# Mutating a nanobody against a Streptomyces peptidase inhibitor

The target is a peptidase inhibitor family I36 protein from Streptomyces.

Target sequence: MRKHTARAMLIAGAMTLTTLATATPSQAAPGCAANAVCLWTKANGGGQLYTWKGGYVDLPSQFTDHVGSFRANRSAGFIDWKGGTKACRTVRAGDYADNYQKSFGKLIDAVGDKC

Starting nanobody, numbered sequentially: EVQLVESGGGLVQPGGSLRLSCAASGFTFSNAFMSWVRQAPGKGLEWVATISYDGSVKDYVDSVKGRFTISRDNAKKSLYLQMNSLRAEDTAVYYCAAEPLDGPLGGLGLPYRGQGTLVTVSS

In silico complex, binder last:
Amino acid sequence: MRKHTARAMLIAGAMTLTTLATATPSQAAPGCAANAVCLWTKANGGGQLYTWKGGYVDLPSQFTDHVGSFRANRSAGFIDWKGGTKACRTVRAGDYADNYQKSFGKLIDAVGDKC
Amino acid sequence: EVQLVESGGGLVQPGGSLRLSCAASGFTFSNAFMSWVRQAPGKGLEWVATISYDGSVKDYVDSVKGRFTISRDNAKKSLYLQMNSLRAEDTAVYYCAAEPLDGPLGGLGLPYRGQGTLVTVSS
Repeated sequence: MRKHTARAMLIAGAMTLTTLATATPSQAAPGCAANAVCLWTKANGGGQLYTWKGGYVDLPSQFTDHVGSFRANRSAGFIDWKGGTKACRTVRAGDYADNYQKSFGKLIDAVGDKC
Repeated sequence: EVQLVESGGGLVQPGGSLRLSCAASGFTFSNAFMSWVRQAPGKGLEWVATISYDGSVKDYVDSVKGRFTISRDNAKKSLYLQMNSLRAEDTAVYYCAAEPLDGPLGGLGLPYRGQGTLVTVSS
């Protein structure tokens, strides 16, 4: 059965669950969840969102070298791995960057609870 | 307490070269992203180039690729911009900018900027 989106890109399918939010104009998310760090692939909260809530995580591939903006509601360490060597950006609650692709957002590979 | 002091600006003919320097203090230089930004007369700030904390990644605005080279010397806490094949449109005040990995962040990701050095490209 072919999925068809009402106003979205694709038709709905029979594969239970997931079929998530389709393209809807209600994208006015105002911020980032409490106790999370939010990473976007584009500047100013644009593009795809990754919500990190703790623990060591290698970022999904679309975010590696492509963190365009972020907002932190808790502490974290943003990590760049280079040949086994780690550089880590200390992130504090309240930190944000609206255009991060011209700095460390270009290199981030992973996120952890701290540096 | 963070200080960034640019030097090396001046008057140069089209096709000429200049080398800008930025002396940094008040933060761990080897743990910071460094950038050059410029402001032409009557214009807004334009990002020019960025270099990662260890120098392994460099990036440039398209209009200067092949002509400008960003570099750093972490032992001397210094950032450089070699500018070759200068054109009239390169006339601007050039600013050194820094993002220390353990320092504060602002909305633009470049919380620290020096006072600038003037580059004038004119016949």

All structures and outcomes here are computed predictions, not laboratory measurements.

## Trial 1: F33P, S52F, L105D, G107W

Problem: The binder's F33 rests on target S103, F104 and L107, and S52 grazes target L107. Its L105 meets target F70 and R89, and G107 shares a backbone hydrogen bond with target D98. Where do F33P, S52F, L105D and G107W leave predicted binding?

Solution: Far behind the start, which remains the working design. No reliable pose emerges, and no single mutation can be blamed.

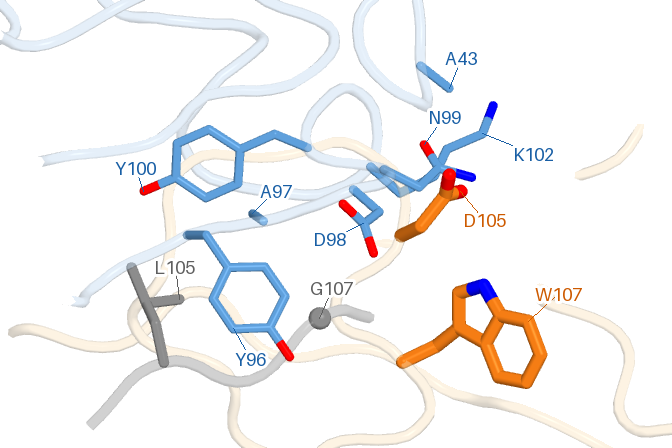
L105D and G107W overlaid on the earlier pose near target D98 and Y100, with old side chains gray, new ones orange and target residues blue. Here and below, any dashes link polar atoms that lie close in one sampled model; the text follows the consensus of the predictions, so the two can differ.

## Trial 2: L105F

Problem: Say we introduce L105F in CDR3, where leucine touches target F70 and R89. Gain, loss or no real change?

Solution: A predicted gain, so L105F joins the working design. Phenylalanine keeps both contacts and adds target D95 and Y100, probably because its broad ring fills this partly aromatic patch better.

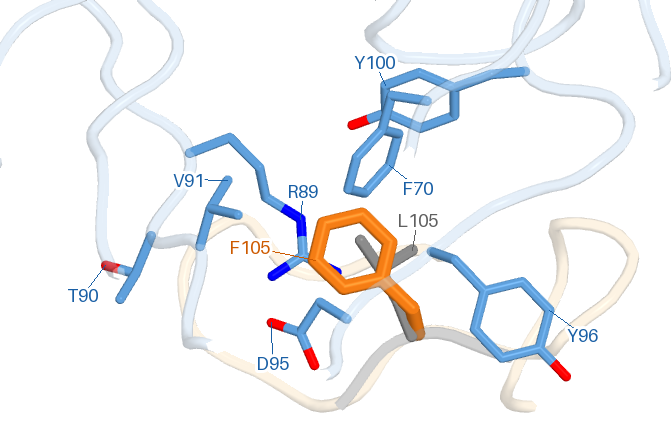
L105F beside target F70, R89, D95 and Y100.

## Trial 3: F33L

Problem: F33 in CDR1 lies against target S103, F104 and L107. Which way does predicted affinity move with F33L?

Solution: Sharply downward. The variant cannot be placed with confidence, so contacts offer no explanation.

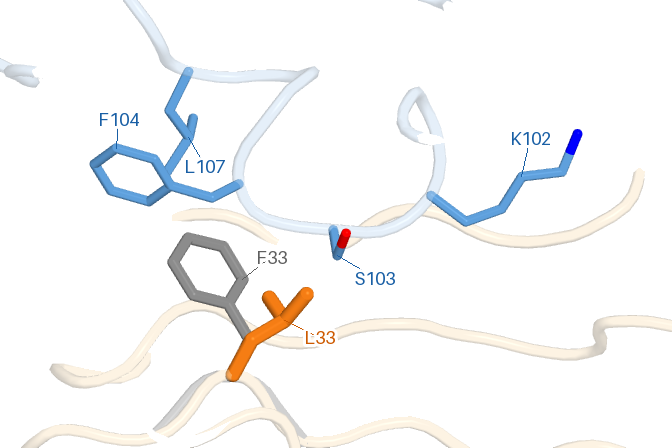
F33L overlaid on the earlier pose near target S103, F104 and L107.

## Trial 4: F33W, T50Q

Problem: F33W enlarges that same ring, and T50Q replaces a CDR2 threonine hydrogen-bonded to the backbone of target K102. Keep or drop?

Solution: Drop it; predicted binding suffers badly. The pose is uncertain, though either larger side chain might crowd the interface.

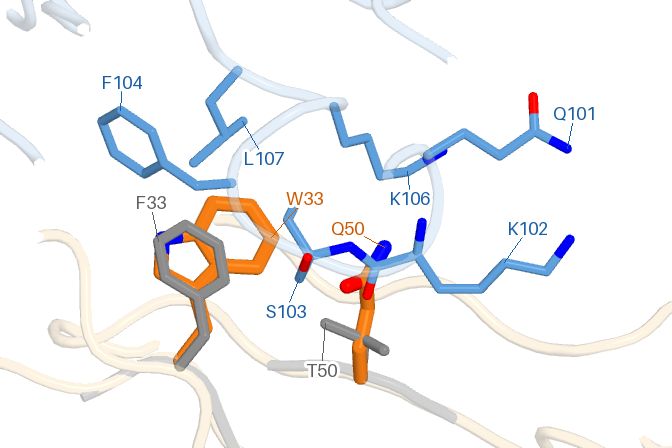
F33W and T50Q overlaid on the earlier pose near target K102 and F104.

## Trial 5: L101G, F105G

Problem: In CDR3, L101 contacts target A87, C88, R89 and F104, and its backbone bonds to target R89 and T90. Binder F105 covers target F70, R89, D95 and Y100. Where does the L101G, F105G variant stand?

Solution: Behind the working design in predicted binding. The pose shifts, G101 keeps only its bond to target R89, and G105 has no lasting contact. Lost packing and a floppier loop are plausible causes.

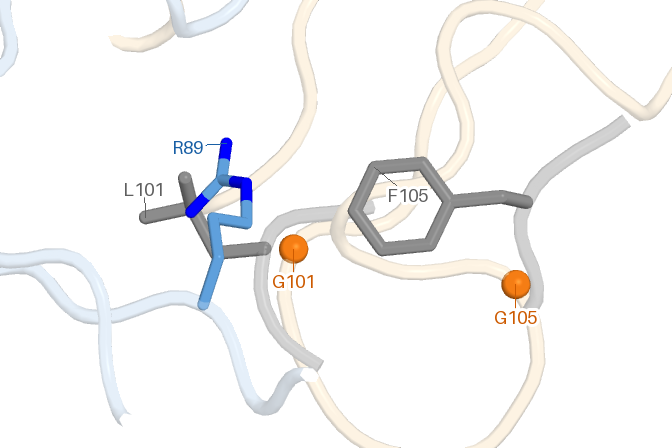
L101G and F105G near target R89, with the old binder overlaid on the new pose.

## Trial 6: F105P

Problem: Suppose F105P replaces the aromatic ring lying on target F70, R89, D95 and Y100. Does binding gain, lose or hold?

Solution: A loss is predicted. Proline keeps the other contacts but misses target Y100, which also loses its hydrogen bond to binder E99. Reaching that tyrosine seems to matter.

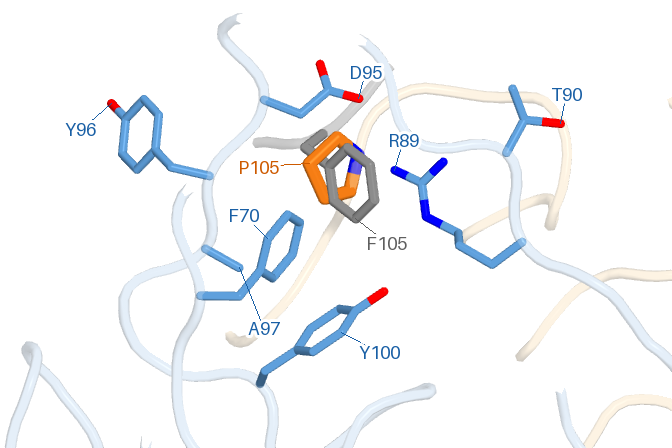
F105P beside target F70, R89, D95 and Y100.

## Trial 7: N31D, L110F

Problem: Neither N31 in CDR1 nor L110 in CDR3 touches the target consistently. Which direction does predicted affinity take with N31D and L110F?

Solution: Strongly upward, and both mutations carry forward. D31 stays out of steady contact, while F110 settles against target K102 and S103, and binder G109 gains hydrogen bonds to target N99 and S103. The ring may anchor the loop, but neither mutation is tested alone.

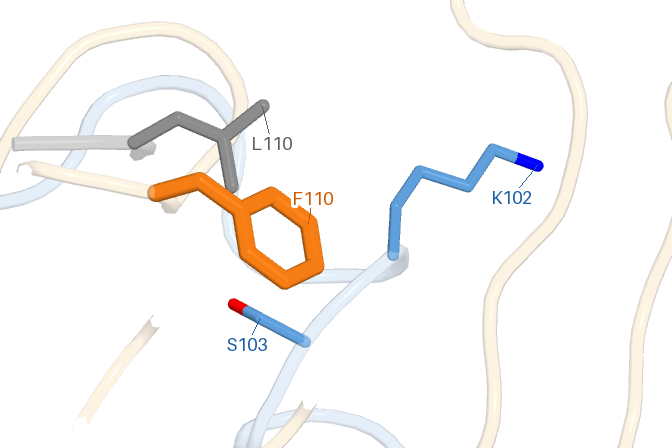
L110F beside target K102 and S103.

## Trial 8: D59A, L101I

Problem: D59 in CDR2 forms a salt bridge with target K106, and binder L101 lies along the target's A87–T90 strand and F104. Would you keep D59A with L101I?

Solution: Drop it; predicted binding is far weaker. There is no dependable pose. The missing charge or isoleucine's branching near the backbone could be responsible.

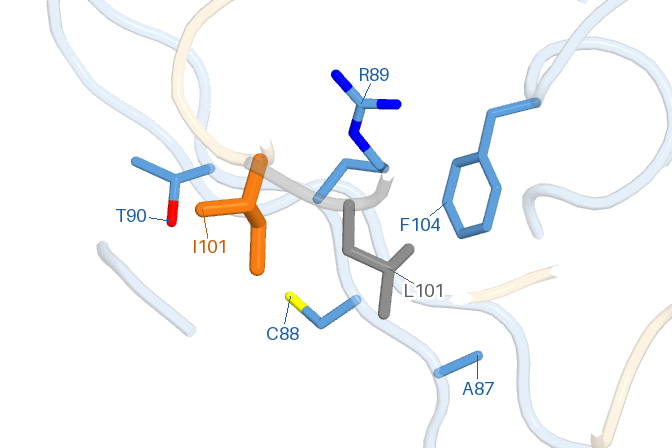
L101I near target A87, C88, R89, T90 and F104.

## Trial 9: S52L

Problem: S52 in CDR2 only brushes target L107. How does S52L compare with the working design?

Solution: Far behind in predicted binding. Leucine does pack against target L107, but binder Y53, D59 and L101 lose packing with target F104, K106 and C88, respectively. The added bulk probably displaces its surroundings.

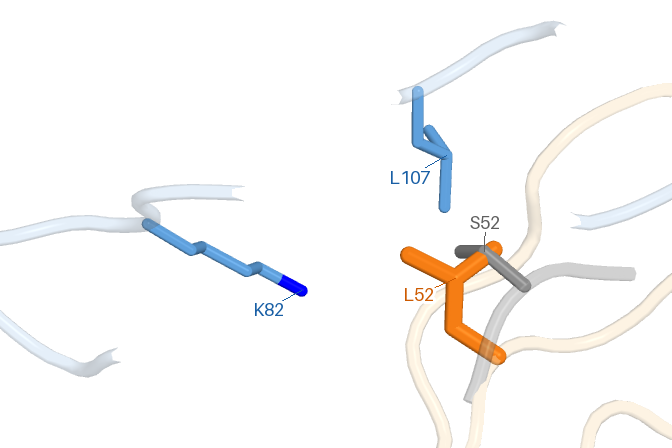
S52L near target K82 and L107.

## Trial 10: D102Q

Problem: Say we make D102Q in CDR3, where aspartate forms a salt bridge with target R92. Gain, loss or neither?

Solution: A large predicted loss. Neutral glutamine finds no steady partner, suggesting that the negative charge helps hold the loop against the target.

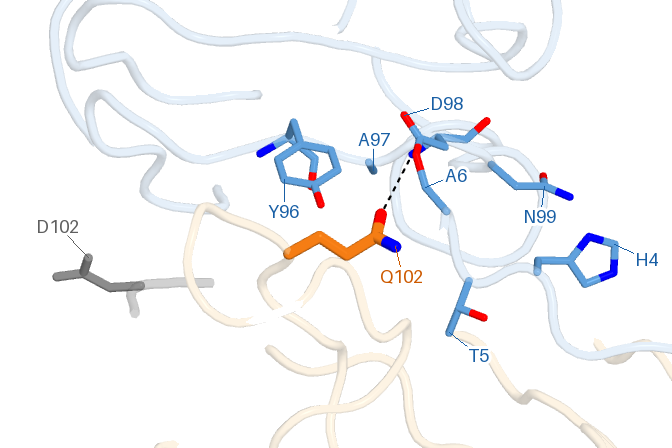
D102Q with target Y96, D98 and N99, the old binder overlaid on the new pose.

## Trial 11: G109N

Problem: The backbone of G109 in CDR3 hydrogen-bonds to target N99 and S103. Which way does G109N move predicted affinity?

Solution: Steeply downward. Asparagine bonds to the backbone of target N99, but the bond to target S103 disappears, and binder E99 and F110 lose contacts. Glycine's small size and flexibility likely let the loop sit close.

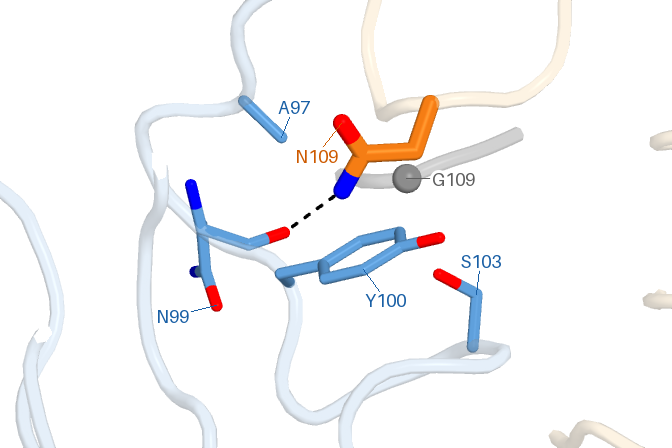
G109N beside target N99, Y100 and S103.

## Trial 12: F33L, V57D, G107P, P111G

Problem: Binder F33 touches target S103, F104 and L107, and V57 in CDR2 touches target L107. G107 and P111 in CDR3 have no steady partners. Keep or drop F33L, V57D, G107P and P111G together?

Solution: Keep them; predicted binding improves, making this the working design. L33 retains the ring's partners, and D57 forms a salt bridge with target K82. P107 and G111 make no lasting contact but may reshape the loop, since binder L108 now engages target N99 and S103. Credit cannot be divided, and F33L, harmful alone in trial 3, apparently depends on its context.

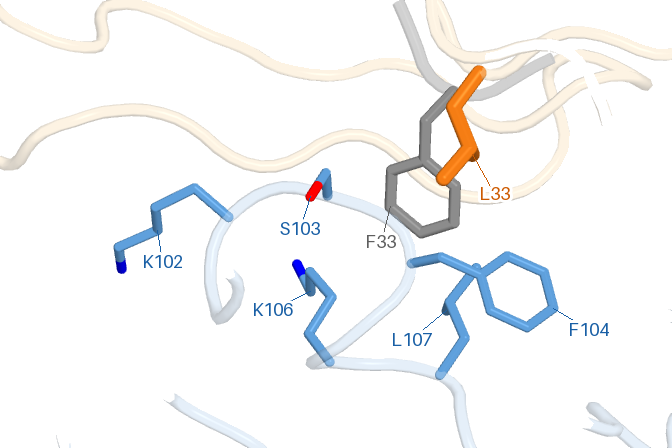
F33L beside target S103, F104 and L107.

## Trial 13: D59P, F105I

Problem: Binder D59 pairs with target K106, while F105 spans target F70, R89, D95 and Y100. Where do D59P and F105I place the variant?

Solution: Behind the working design in predicted binding. P59 touches target K106 without a salt bridge, I105 misses target Y100, and binder D57 loses its bridge to target K82. Any of these losses could contribute.

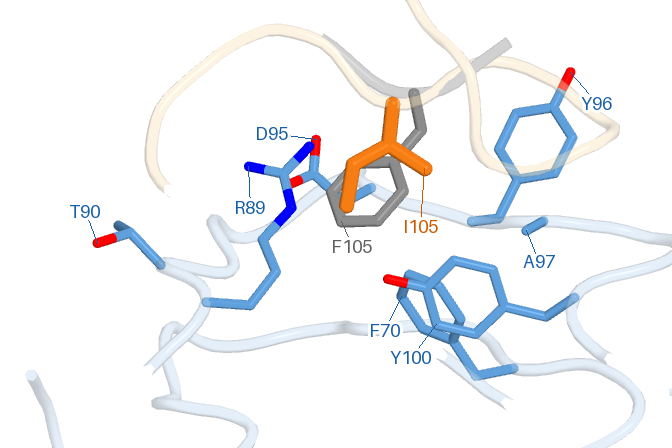
F105I beside target F70, R89, D95 and Y100.

## Trial 14: S52T, D102S, F105L, G109I

Problem: Binder S52 now skims target K82, D102 engages target T90 and R92, F105 covers the patch around target F70, and G109 bonds to target N99. Do S52T, D102S, F105L and G109I bring gain, loss or no change?

Solution: A large predicted loss. In a shifted pose, T52 meets target K102, S102 has no steady partner, and L105 keeps only target R89. Binder I109 moves onto target F70, V91, D95 and Y100. These new contacts apparently cannot replace the old arrangement.

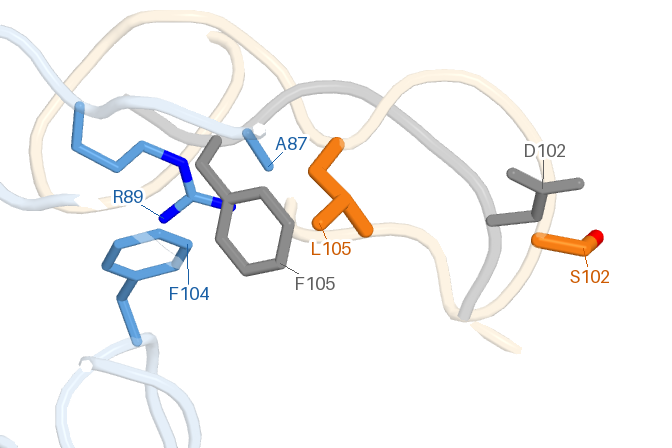
F105L and D102S near target A87, R89 and F104, with the old binder overlaid on the new pose.

## Trial 15: D57I, L101G, F105G, F110T

Problem: Binder D57 pairs with target K82, L101 bonds to the backbone of target T90, F105 covers the patch around target F70, and F110 touches target S103. Where does predicted affinity go with D57I, L101G, F105G and F110T?

Solution: Far downward. No trustworthy pose results, plausibly because a charge and several hydrophobic side chains vanish together.

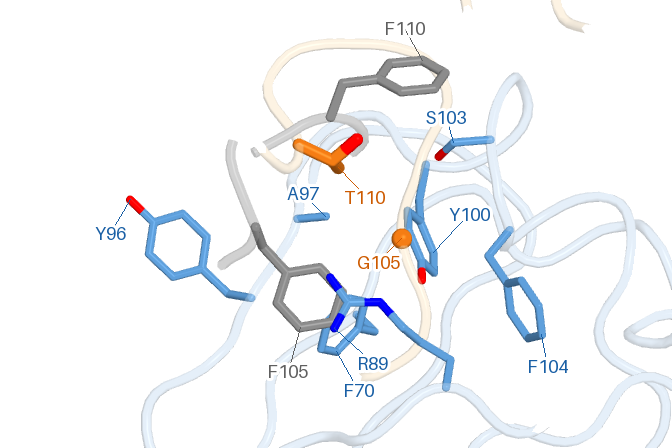
F105G and F110T overlaid on the earlier pose near target F70, R89, Y100 and S103.

## Trial 16: P104V

Problem: The backbone of P104 in CDR3 hydrogen-bonds to target R89. Is P104V worth keeping?

Solution: Drop it; predicted binding suffers greatly. Valine loses that bond, and binder E99 lets go of target Y100. Proline's rigid ring probably sets the shape of this turn.

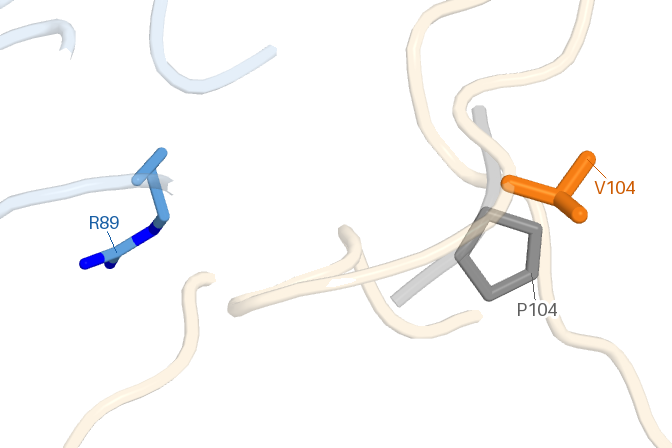
P104V beside target R89.

## Trial 17: T50Y, L108T

Problem: Binder T50 bonds to the backbone of target K102, while L108 in CDR3 touches target N99 and bonds to target S103. Where does the T50Y, L108T variant stand?

Solution: About level in predicted binding, so the working design is unchanged. Y50 rests on target K106, and T108 keeps only the backbone bond to target S103. Binder D57 and D59 switch their salt bridges to target K106 and K102, respectively, so gains and losses may cancel.

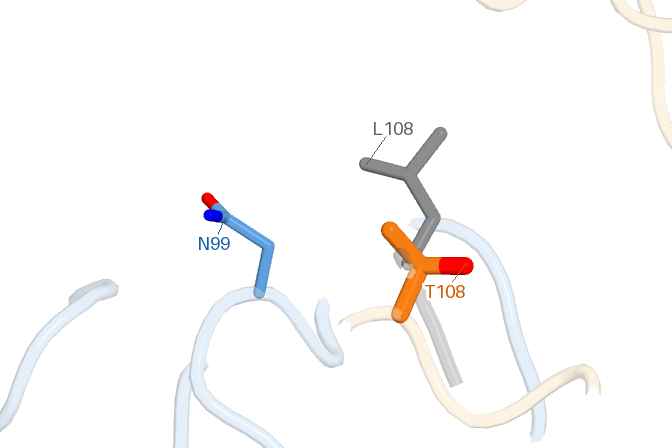
L108T beside target N99.

## What this target wants from a binder

The best design comes from trial 12 and is predicted to bind far better than the start. It carries N31D, F33L, V57D, L105F, G107P, L110F and P111G.

Final sequence: EVQLVESGGGLVQPGGSLRLSCAASGFTFSDALMSWVRQAPGKGLEWVATISYDGSDKDYVDSVKGRFTISRDNAKKSLYLQMNSLRAEDTAVYYCAAEPLDGPFGPLGFGYRGQGTLVTVSS

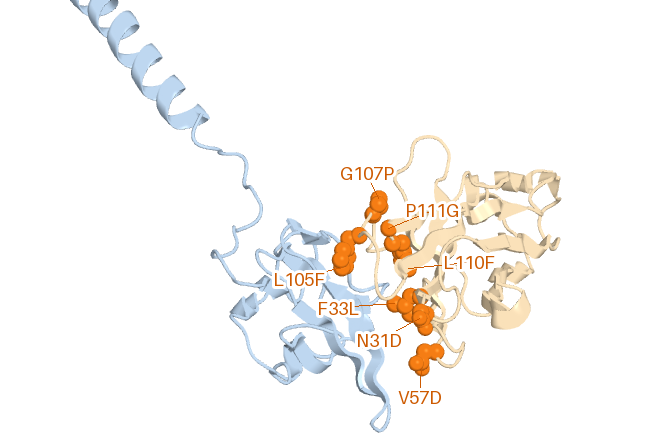
The final complex, with the target pale blue, the binder pale orange and the mutated side chains as orange spheres.

CDR3 carries most of the modelled interface. The predictions favor phenylalanine at binder position 105, where it reaches target F70, R89, D95 and Y100. They also favor phenylalanine at 110, against target S103, although that gain comes together with N31D. Binder position 33 offers a hydrophobic side chain to target F104 and L107, with leucine succeeding only alongside other mutations.

The predictions also favor acidic residues facing the target's positive charges: binder E99, D102, D57 and D59 pair with target R89, R92, K82 and K106, respectively. Of these, only D102 is tested alone.

Finally, they favor keeping binder P104 and G109, whose backbones bond to the target, and a small residue at binder position 52. The changes to avoid are adding bulk at 52 or 109, neutralizing 102, replacing the proline at 104 and shrinking the aromatic side chain at 105.